The starting design was a nanobody (VHH) lying across the β-strands of a lipocalin-like domain-containing protein from Azospirillum.

Target sequence: MTAARRCKVLGKWRLTEADQWDRAYLDLVEPAYIRFDEDGRSEMVFGALQADLGCETGVSIIFFDFEGNDEMTSIHGTGTAELAEDESLEVEISIHHGDEILIKAHRW

Starting nanobody: QLQLVESGGGLVQAGGSLRLSCTASGSVYQQGWFRQGPGKEREFVAYIRVSNGKTYYADSVKGRFTISRDNAKNTLYLQMNSLKSEDTAVYYCAAYEDGEFYSMVWGKGTRVTVSS

Residues are numbered sequentially along each chain, with no antibody numbering scheme. The binder's Phe44, Tyr47, Tyr56 and Tyr96 covered a surface that included the target's Ile61, Phe63, Thr78 and Thr80. Around it lay acidic target residues, among them Glu56, Asp65 and Glu92. All structures here were computed, and every binding outcome is a prediction drawn from them, not a measurement.

## Step 1: Position 49

Mutating arginine 49 to histidine left predicted binding about where it was. The arginine had formed a salt bridge with the target's Glu92 and a hydrogen bond to Ser94, while histidine found no lasting partner. Those polar contacts appeared dispensable, and the starting design remained the running best.

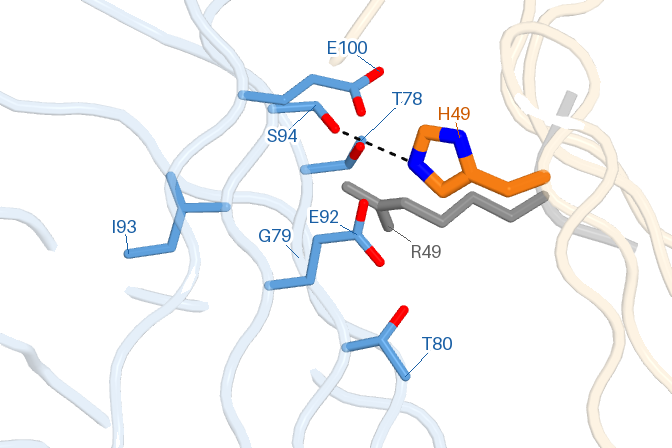
Arginine 49 (gray) to histidine (orange), with target residues including Glu92 and Ser94 in blue. Only one of the repeated predictions is pictured each time, with dashes for its possible hydrogen bonds; the description keeps to bonds found in a majority of the models.

## Step 2: Positions 98 and 104

With aspartate 98 to tyrosine and methionine 104 to glutamate, predicted affinity decreased sharply. Asp98 had grazed the target's His96, and Met104 had rested against its Glu56. The variant could not be placed reliably. Repulsion between glutamates is a plausible cause, but neither mutation was tried alone.

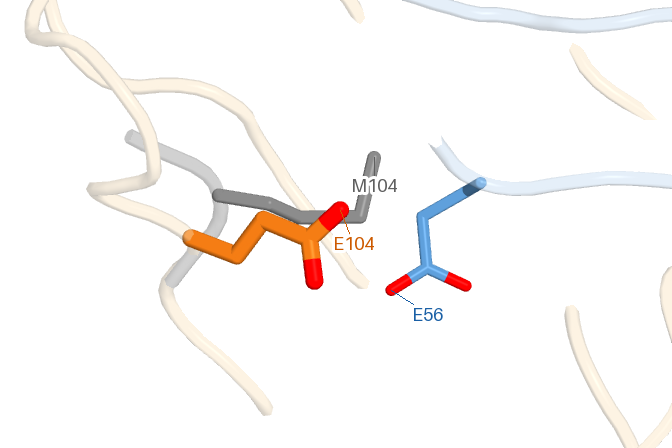
Methionine 104 to glutamate, beside the target's Glu56.

## Step 3: Position 103

Relative to the running best, serine 103 to glycine raised predicted affinity. Serine had only brushed the target's Asp65, whereas the glycine backbone hydrogen-bonded to it. The binder's Gly99 also gained a backbone hydrogen bond to the target's His76. Glycine's flexibility may have let the loop settle closer, and the mutation was kept.

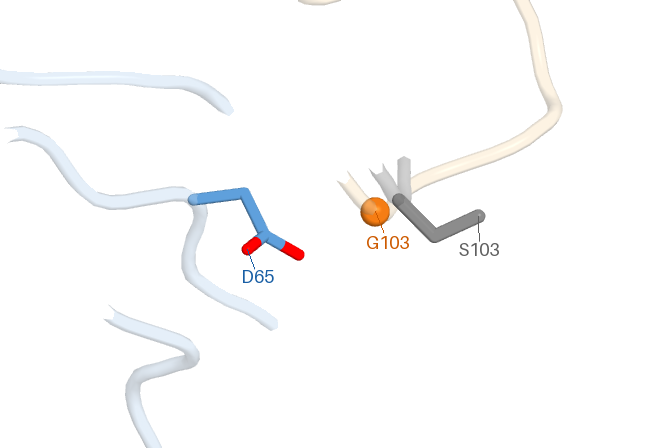
Serine 103 to glycine, next to the target's Asp65.

## Step 4: Position 56

On changing tyrosine 56 to aspartate, predicted binding went far down. The ring had lain against the target's Ile61 and Glu82, and no dependable pose emerged without it. Aspartate probably both removed nonpolar cover and brought a negative charge to an acidic patch.

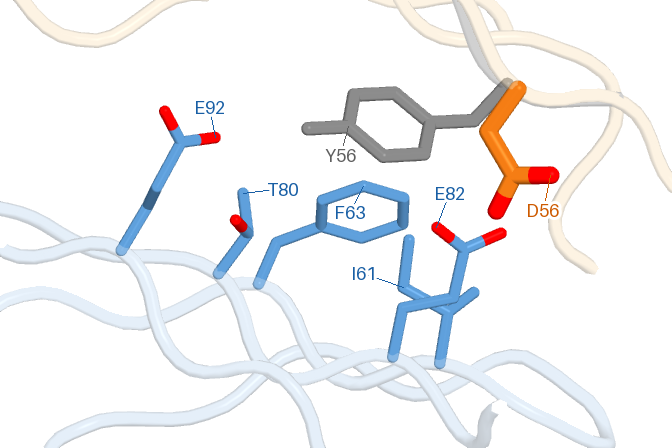
Tyrosine 56 to aspartate, overlaid on the earlier design's pose near the target's Ile61 and Glu82.

## Step 5: Positions 47 and 49

The variant combining tyrosine 47 to glycine with arginine 49 to serine had lower predicted affinity. Ser49 could hydrogen-bond to the target's Glu92, but Gly47 hardly reached the target's Phe63, which the tyrosine had covered. Since replacing Arg49 was tolerated earlier, the missing ring is the likelier cause, though this step did not isolate it.

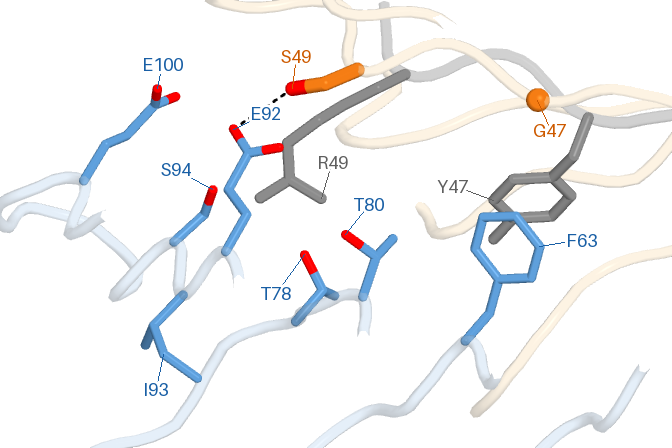
Tyrosine 47 to glycine and arginine 49 to serine, with the target's Phe63 and Glu92.

## Step 6: Position 102

Against the running best, tyrosine 102 to serine raised modelled affinity. Packing against the target's Glu67 gave way to a backbone hydrogen bond to Asp65. The binder's Tyr96 and Phe101 also gained contacts with the target's Gly54 and Leu53, respectively, suggesting that the loop sat better without this ring. Ser102 was carried forward.

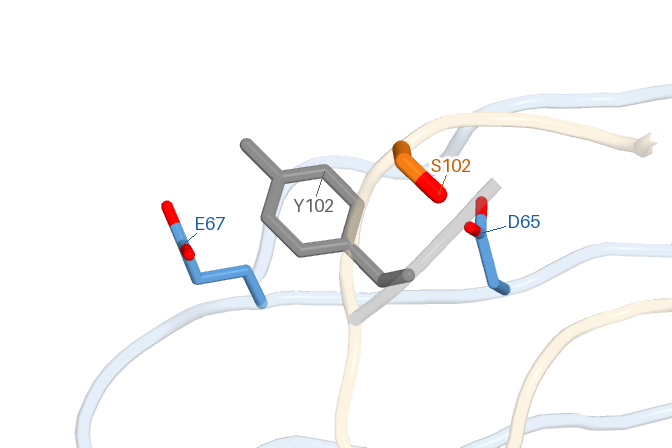
Tyrosine 102 to serine, near the target's Asp65 and Glu67.

## Step 7: Position 96

After tyrosine 96 to phenylalanine, predicted binding stayed put. Hydrogen bonds to the target's backbone at Gly54 and Phe63 disappeared, but the ring still pressed against Phe63, Phe64, Asp65 and Thr78. Packing seemed to matter more than the hydroxyl. The running best kept its tyrosine.

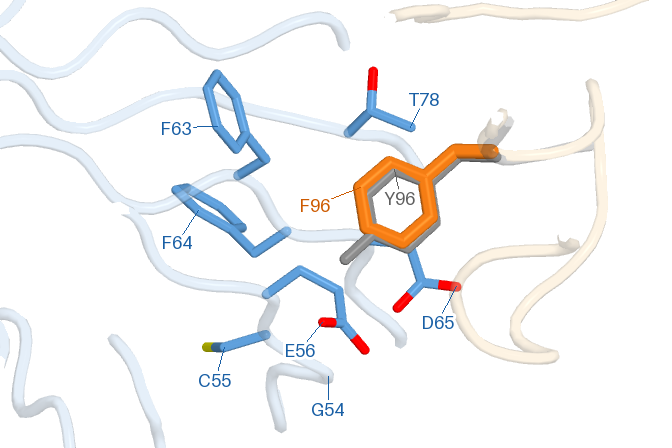
Tyrosine 96 to phenylalanine, among the target's Gly54, Phe63, Asp65 and Thr78.

## Step 8: Positions 29 and 54

Predicted affinity was maintained with tyrosine 29 to glycine plus lysine 54 to valine. Tyr29 had touched the target's Gly77, Thr78 and His96, and Lys54 had formed a salt bridge with its Glu92. Neither replacement held a stable contact, so the contacts do not explain the unchanged result. The pair was not kept.

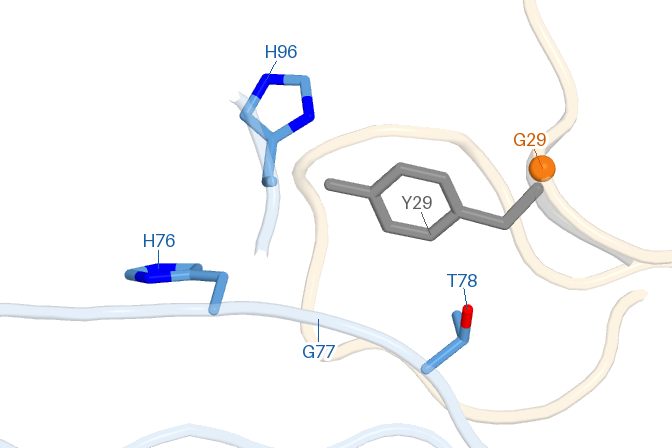
Tyrosine 29 to glycine, by the target's Gly77, Thr78 and His96.

## Step 9: Position 96

Compared with the running best, tyrosine 96 to asparagine greatly lowered predicted affinity. Asparagine still reached the target's Thr78 but lost the packing against Phe63, Phe64 and Asp65, along with the backbone hydrogen bonds. Phenylalanine had managed without those bonds, which points to the ring as the important loss.

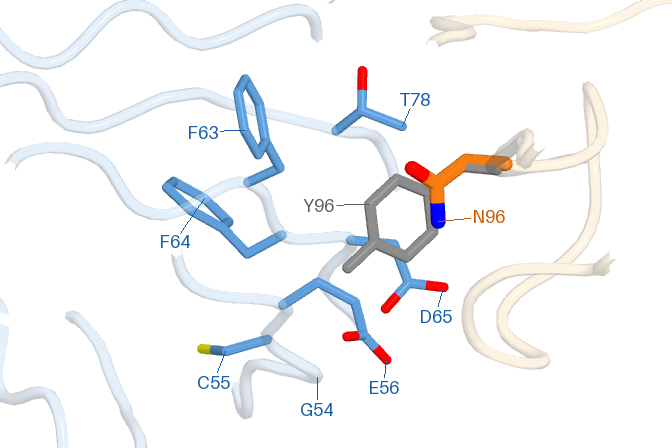
Tyrosine 96 to asparagine, facing the target's Phe63, Phe64, Asp65 and Thr78.

## Step 10: Position 96

With tyrosine 96 to tryptophan, predicted binding fell steeply. The larger ring kept the packing and reached the target's Glu56, but lost the tyrosine's hydrogen bonds. The binder's Gln30 and Ser102 also lost theirs to the target's Gly79 and Asp65. Tryptophan may have displaced its neighbours in a space suited to a single ring.

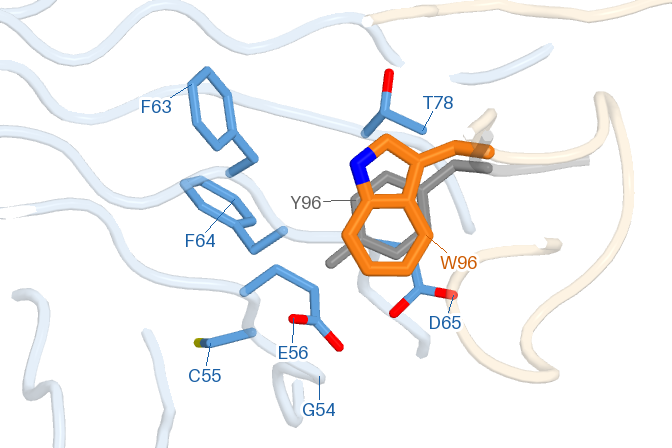
Tyrosine 96 to tryptophan, with the target's Glu56, Phe63 and Asp65.

## Step 11: Positions 29 and 97

For tyrosine 29 to serine together with glutamate 97 to proline, predicted affinity increased. Ser29 gave up the target's Gly77 and His96 but hydrogen-bonded to its Thr78. Position 97 had no persistent target contact before or after, although proline may have stiffened the loop. Their contributions could not be separated, and both joined the running best.

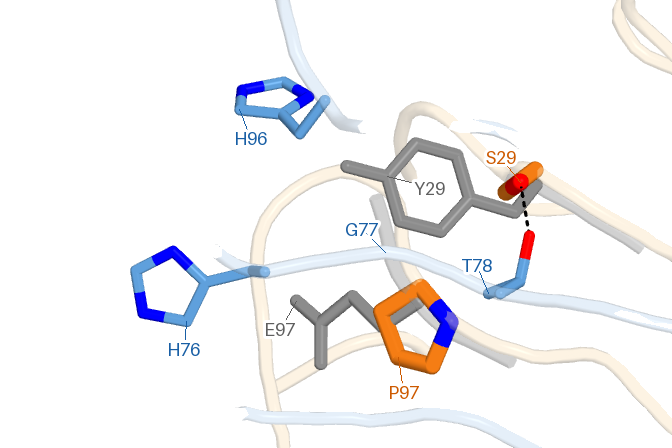
Tyrosine 29 to serine and glutamate 97 to proline, with the target's Thr78 and His96.

## Step 12: Position 56

Tyrosine 56 to phenylalanine kept predicted affinity level with the new running best. Hydrogen bonds to the target's Thr80 and Glu92 went, while packing against Ile61, Thr80 and Glu82 remained. Alongside the aspartate result, this suggested that the ring did most of the work. Tyr56 stayed.

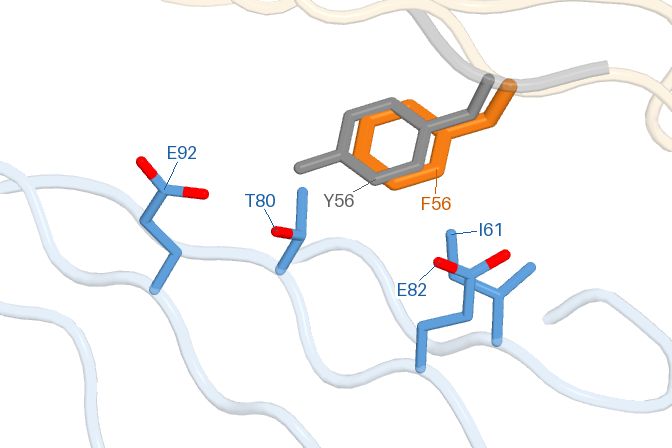
Tyrosine 56 to phenylalanine, against the target's Ile61, Thr80 and Glu82.

## Step 13: Positions 56 and 102

Pairing tyrosine 56 to phenylalanine with serine 102 to arginine left predicted binding about the same. Phe56 packed as before, and Arg102 formed salt bridges with the target's Asp65 and Glu67. However, the binder's Phe101 lost its hold on that same stretch, perhaps cancelling the benefit. Neither mutation was retained.

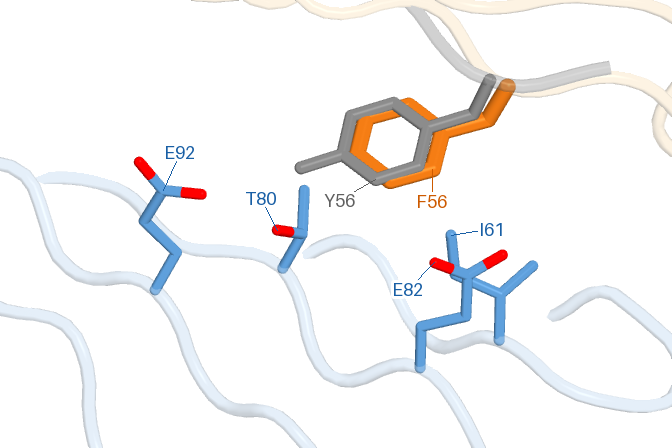
Tyrosine 56 to phenylalanine, near the target's Ile61, Glu82 and Glu92.

## Step 14: Position 99

The glycine 99 to leucine variant maintained its computed affinity. Both residues merely skimmed the target's His76 and His96, and new backbone hydrogen bonds from the binder's Asp98 to those histidines brought no clear advantage. Gly99 remained.

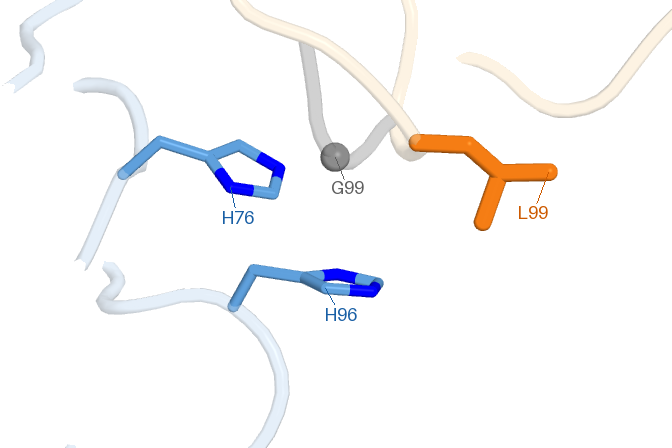
Glycine 99 to leucine, near the target's His76 and His96.

## Step 15: Position 101

With the running best as the baseline, phenylalanine 101 to tyrosine held predicted affinity steady. The new ring lost touch with the target's Asp52 and Leu53 but still lay along Asp65, Phe66 and Glu67, which apparently sufficed. Phe101 stayed in place.

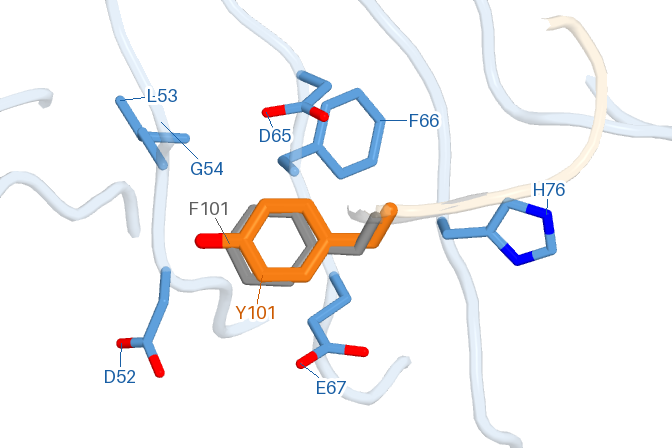
Phenylalanine 101 to tyrosine, along the target's Asp65, Phe66 and Glu67.

## Step 16: Positions 100 and 102

After glutamate 100 to tyrosine and serine 102 to asparagine, predicted binding hardly moved. Position 100 stayed at the fringe, grazing the target's His76 instead of Asp65. Asn102 preserved the hydrogen bond to the target's Asp65, which came from the binder's backbone. The running best was unchanged.

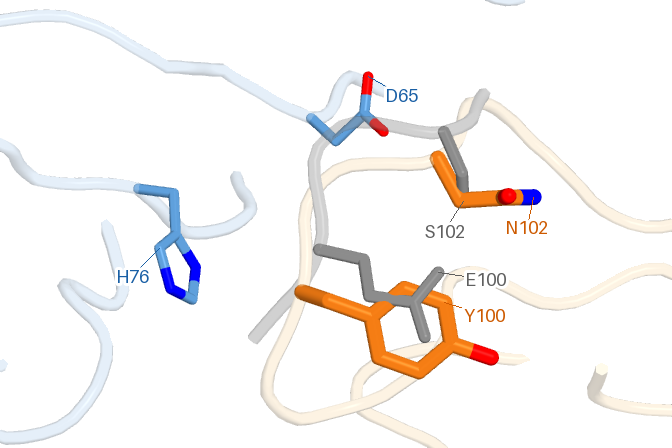
Glutamate 100 to tyrosine and serine 102 to asparagine, with the target's Asp65 and His76.

## Step 17: Positions 30 and 97

With glutamine 30 to phenylalanine and proline 97 to aspartate, expected affinity decreased greatly. Phe30 touched the target's Thr78 and Thr80 but lacked glutamine's hydrogen bond to the Gly79 backbone, and the binder's Ser29, Arg49 and Tyr56 also lost contacts. Asp97, like proline, made no lasting contact. The bulky ring, the added charge or a looser loop could each have contributed.

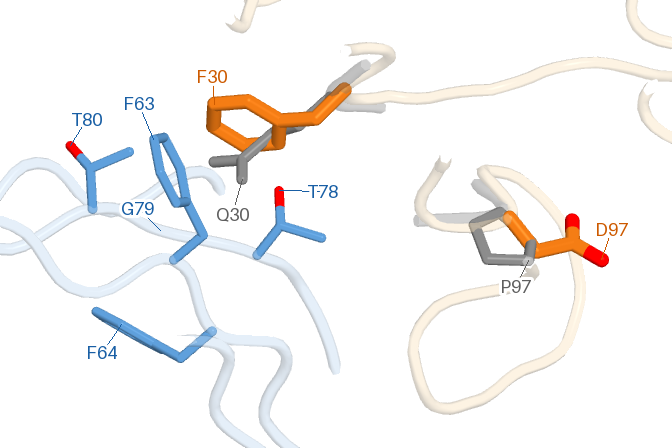
Glutamine 30 to phenylalanine and proline 97 to aspartate, with the target's Thr78, Gly79 and Thr80.

## Step 18: Position 101

Set against the running best, phenylalanine 101 to asparagine lowered predicted affinity. The ring had spanned the target's Asp52, Leu53, Asp65, Phe66 and Glu67. Asparagine instead hydrogen-bonded to Glu67 and leaned on His76. Given that tyrosine was tolerated, these contacts seemed a poor substitute for a broad aromatic face.

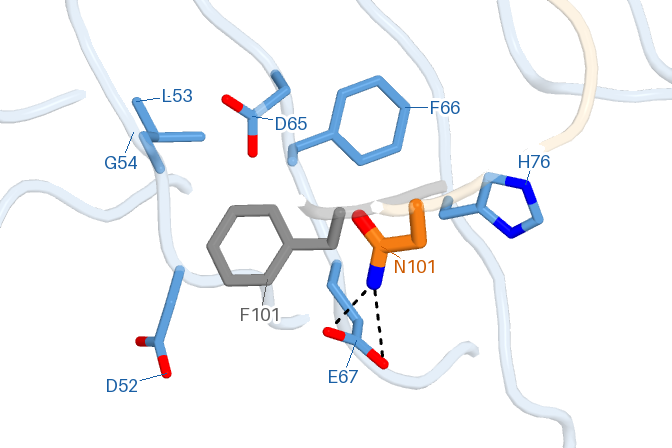
Phenylalanine 101 to asparagine, among the target's Leu53, Phe66, Glu67 and His76.

## The overall best design

The best design came from step 11 and carried tyrosine 29 to serine, glutamate 97 to proline, tyrosine 102 to serine and serine 103 to glycine. It was predicted to bind far better than the start, and its interface was modelled with confidence.

Final nanobody: QLQLVESGGGLVQAGGSLRLSCTASGSVSQQGWFRQGPGKEREFVAYIRVSNGKTYYADSVKGRFTISRDNAKNTLYLQMNSLKSEDTAVYYCAAYPDGEFSGMVWGKGTRVTVSS

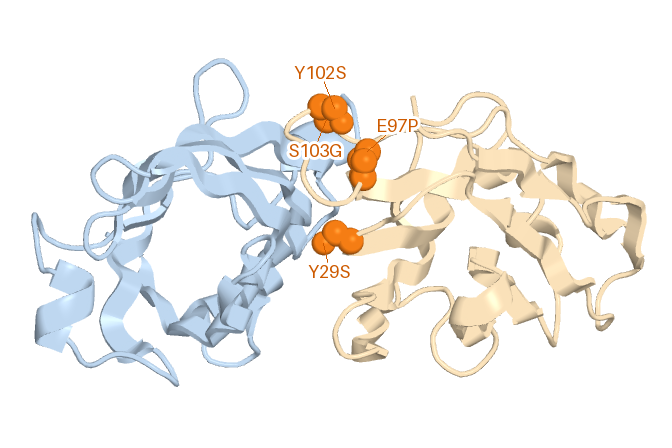
The final complex, with the target pale blue, the binder pale orange and the side chains that differ from the start as orange spheres.

## What this target wants

The predictions favored aromatic rings laid across the target's strands at binder positions 56, 96 and 101, and probably 47. Tyrosine and phenylalanine served about equally at the first three. Beside the target's Asp65, they favored a loop that hydrogen-bonded through its backbone, with glycine at 103 and serine at 102, although asparagine and arginine were tolerated at 102 in paired mutations. The binder's Ser29 and Pro97 were favored together, while its salt bridges from Arg49 and Lys54 seemed to matter less.

The predictions argued against short polar side chains at 56, 96 or 101, tryptophan at 96 and tyrosine at 102. Phenylalanine at 30 was suspect too, though tried only in a pair. Every variant that added an acidic residue was predicted to bind this acidic surface far worse, so extra negative charge looks worth avoiding, even though its effect was never separated from other changes.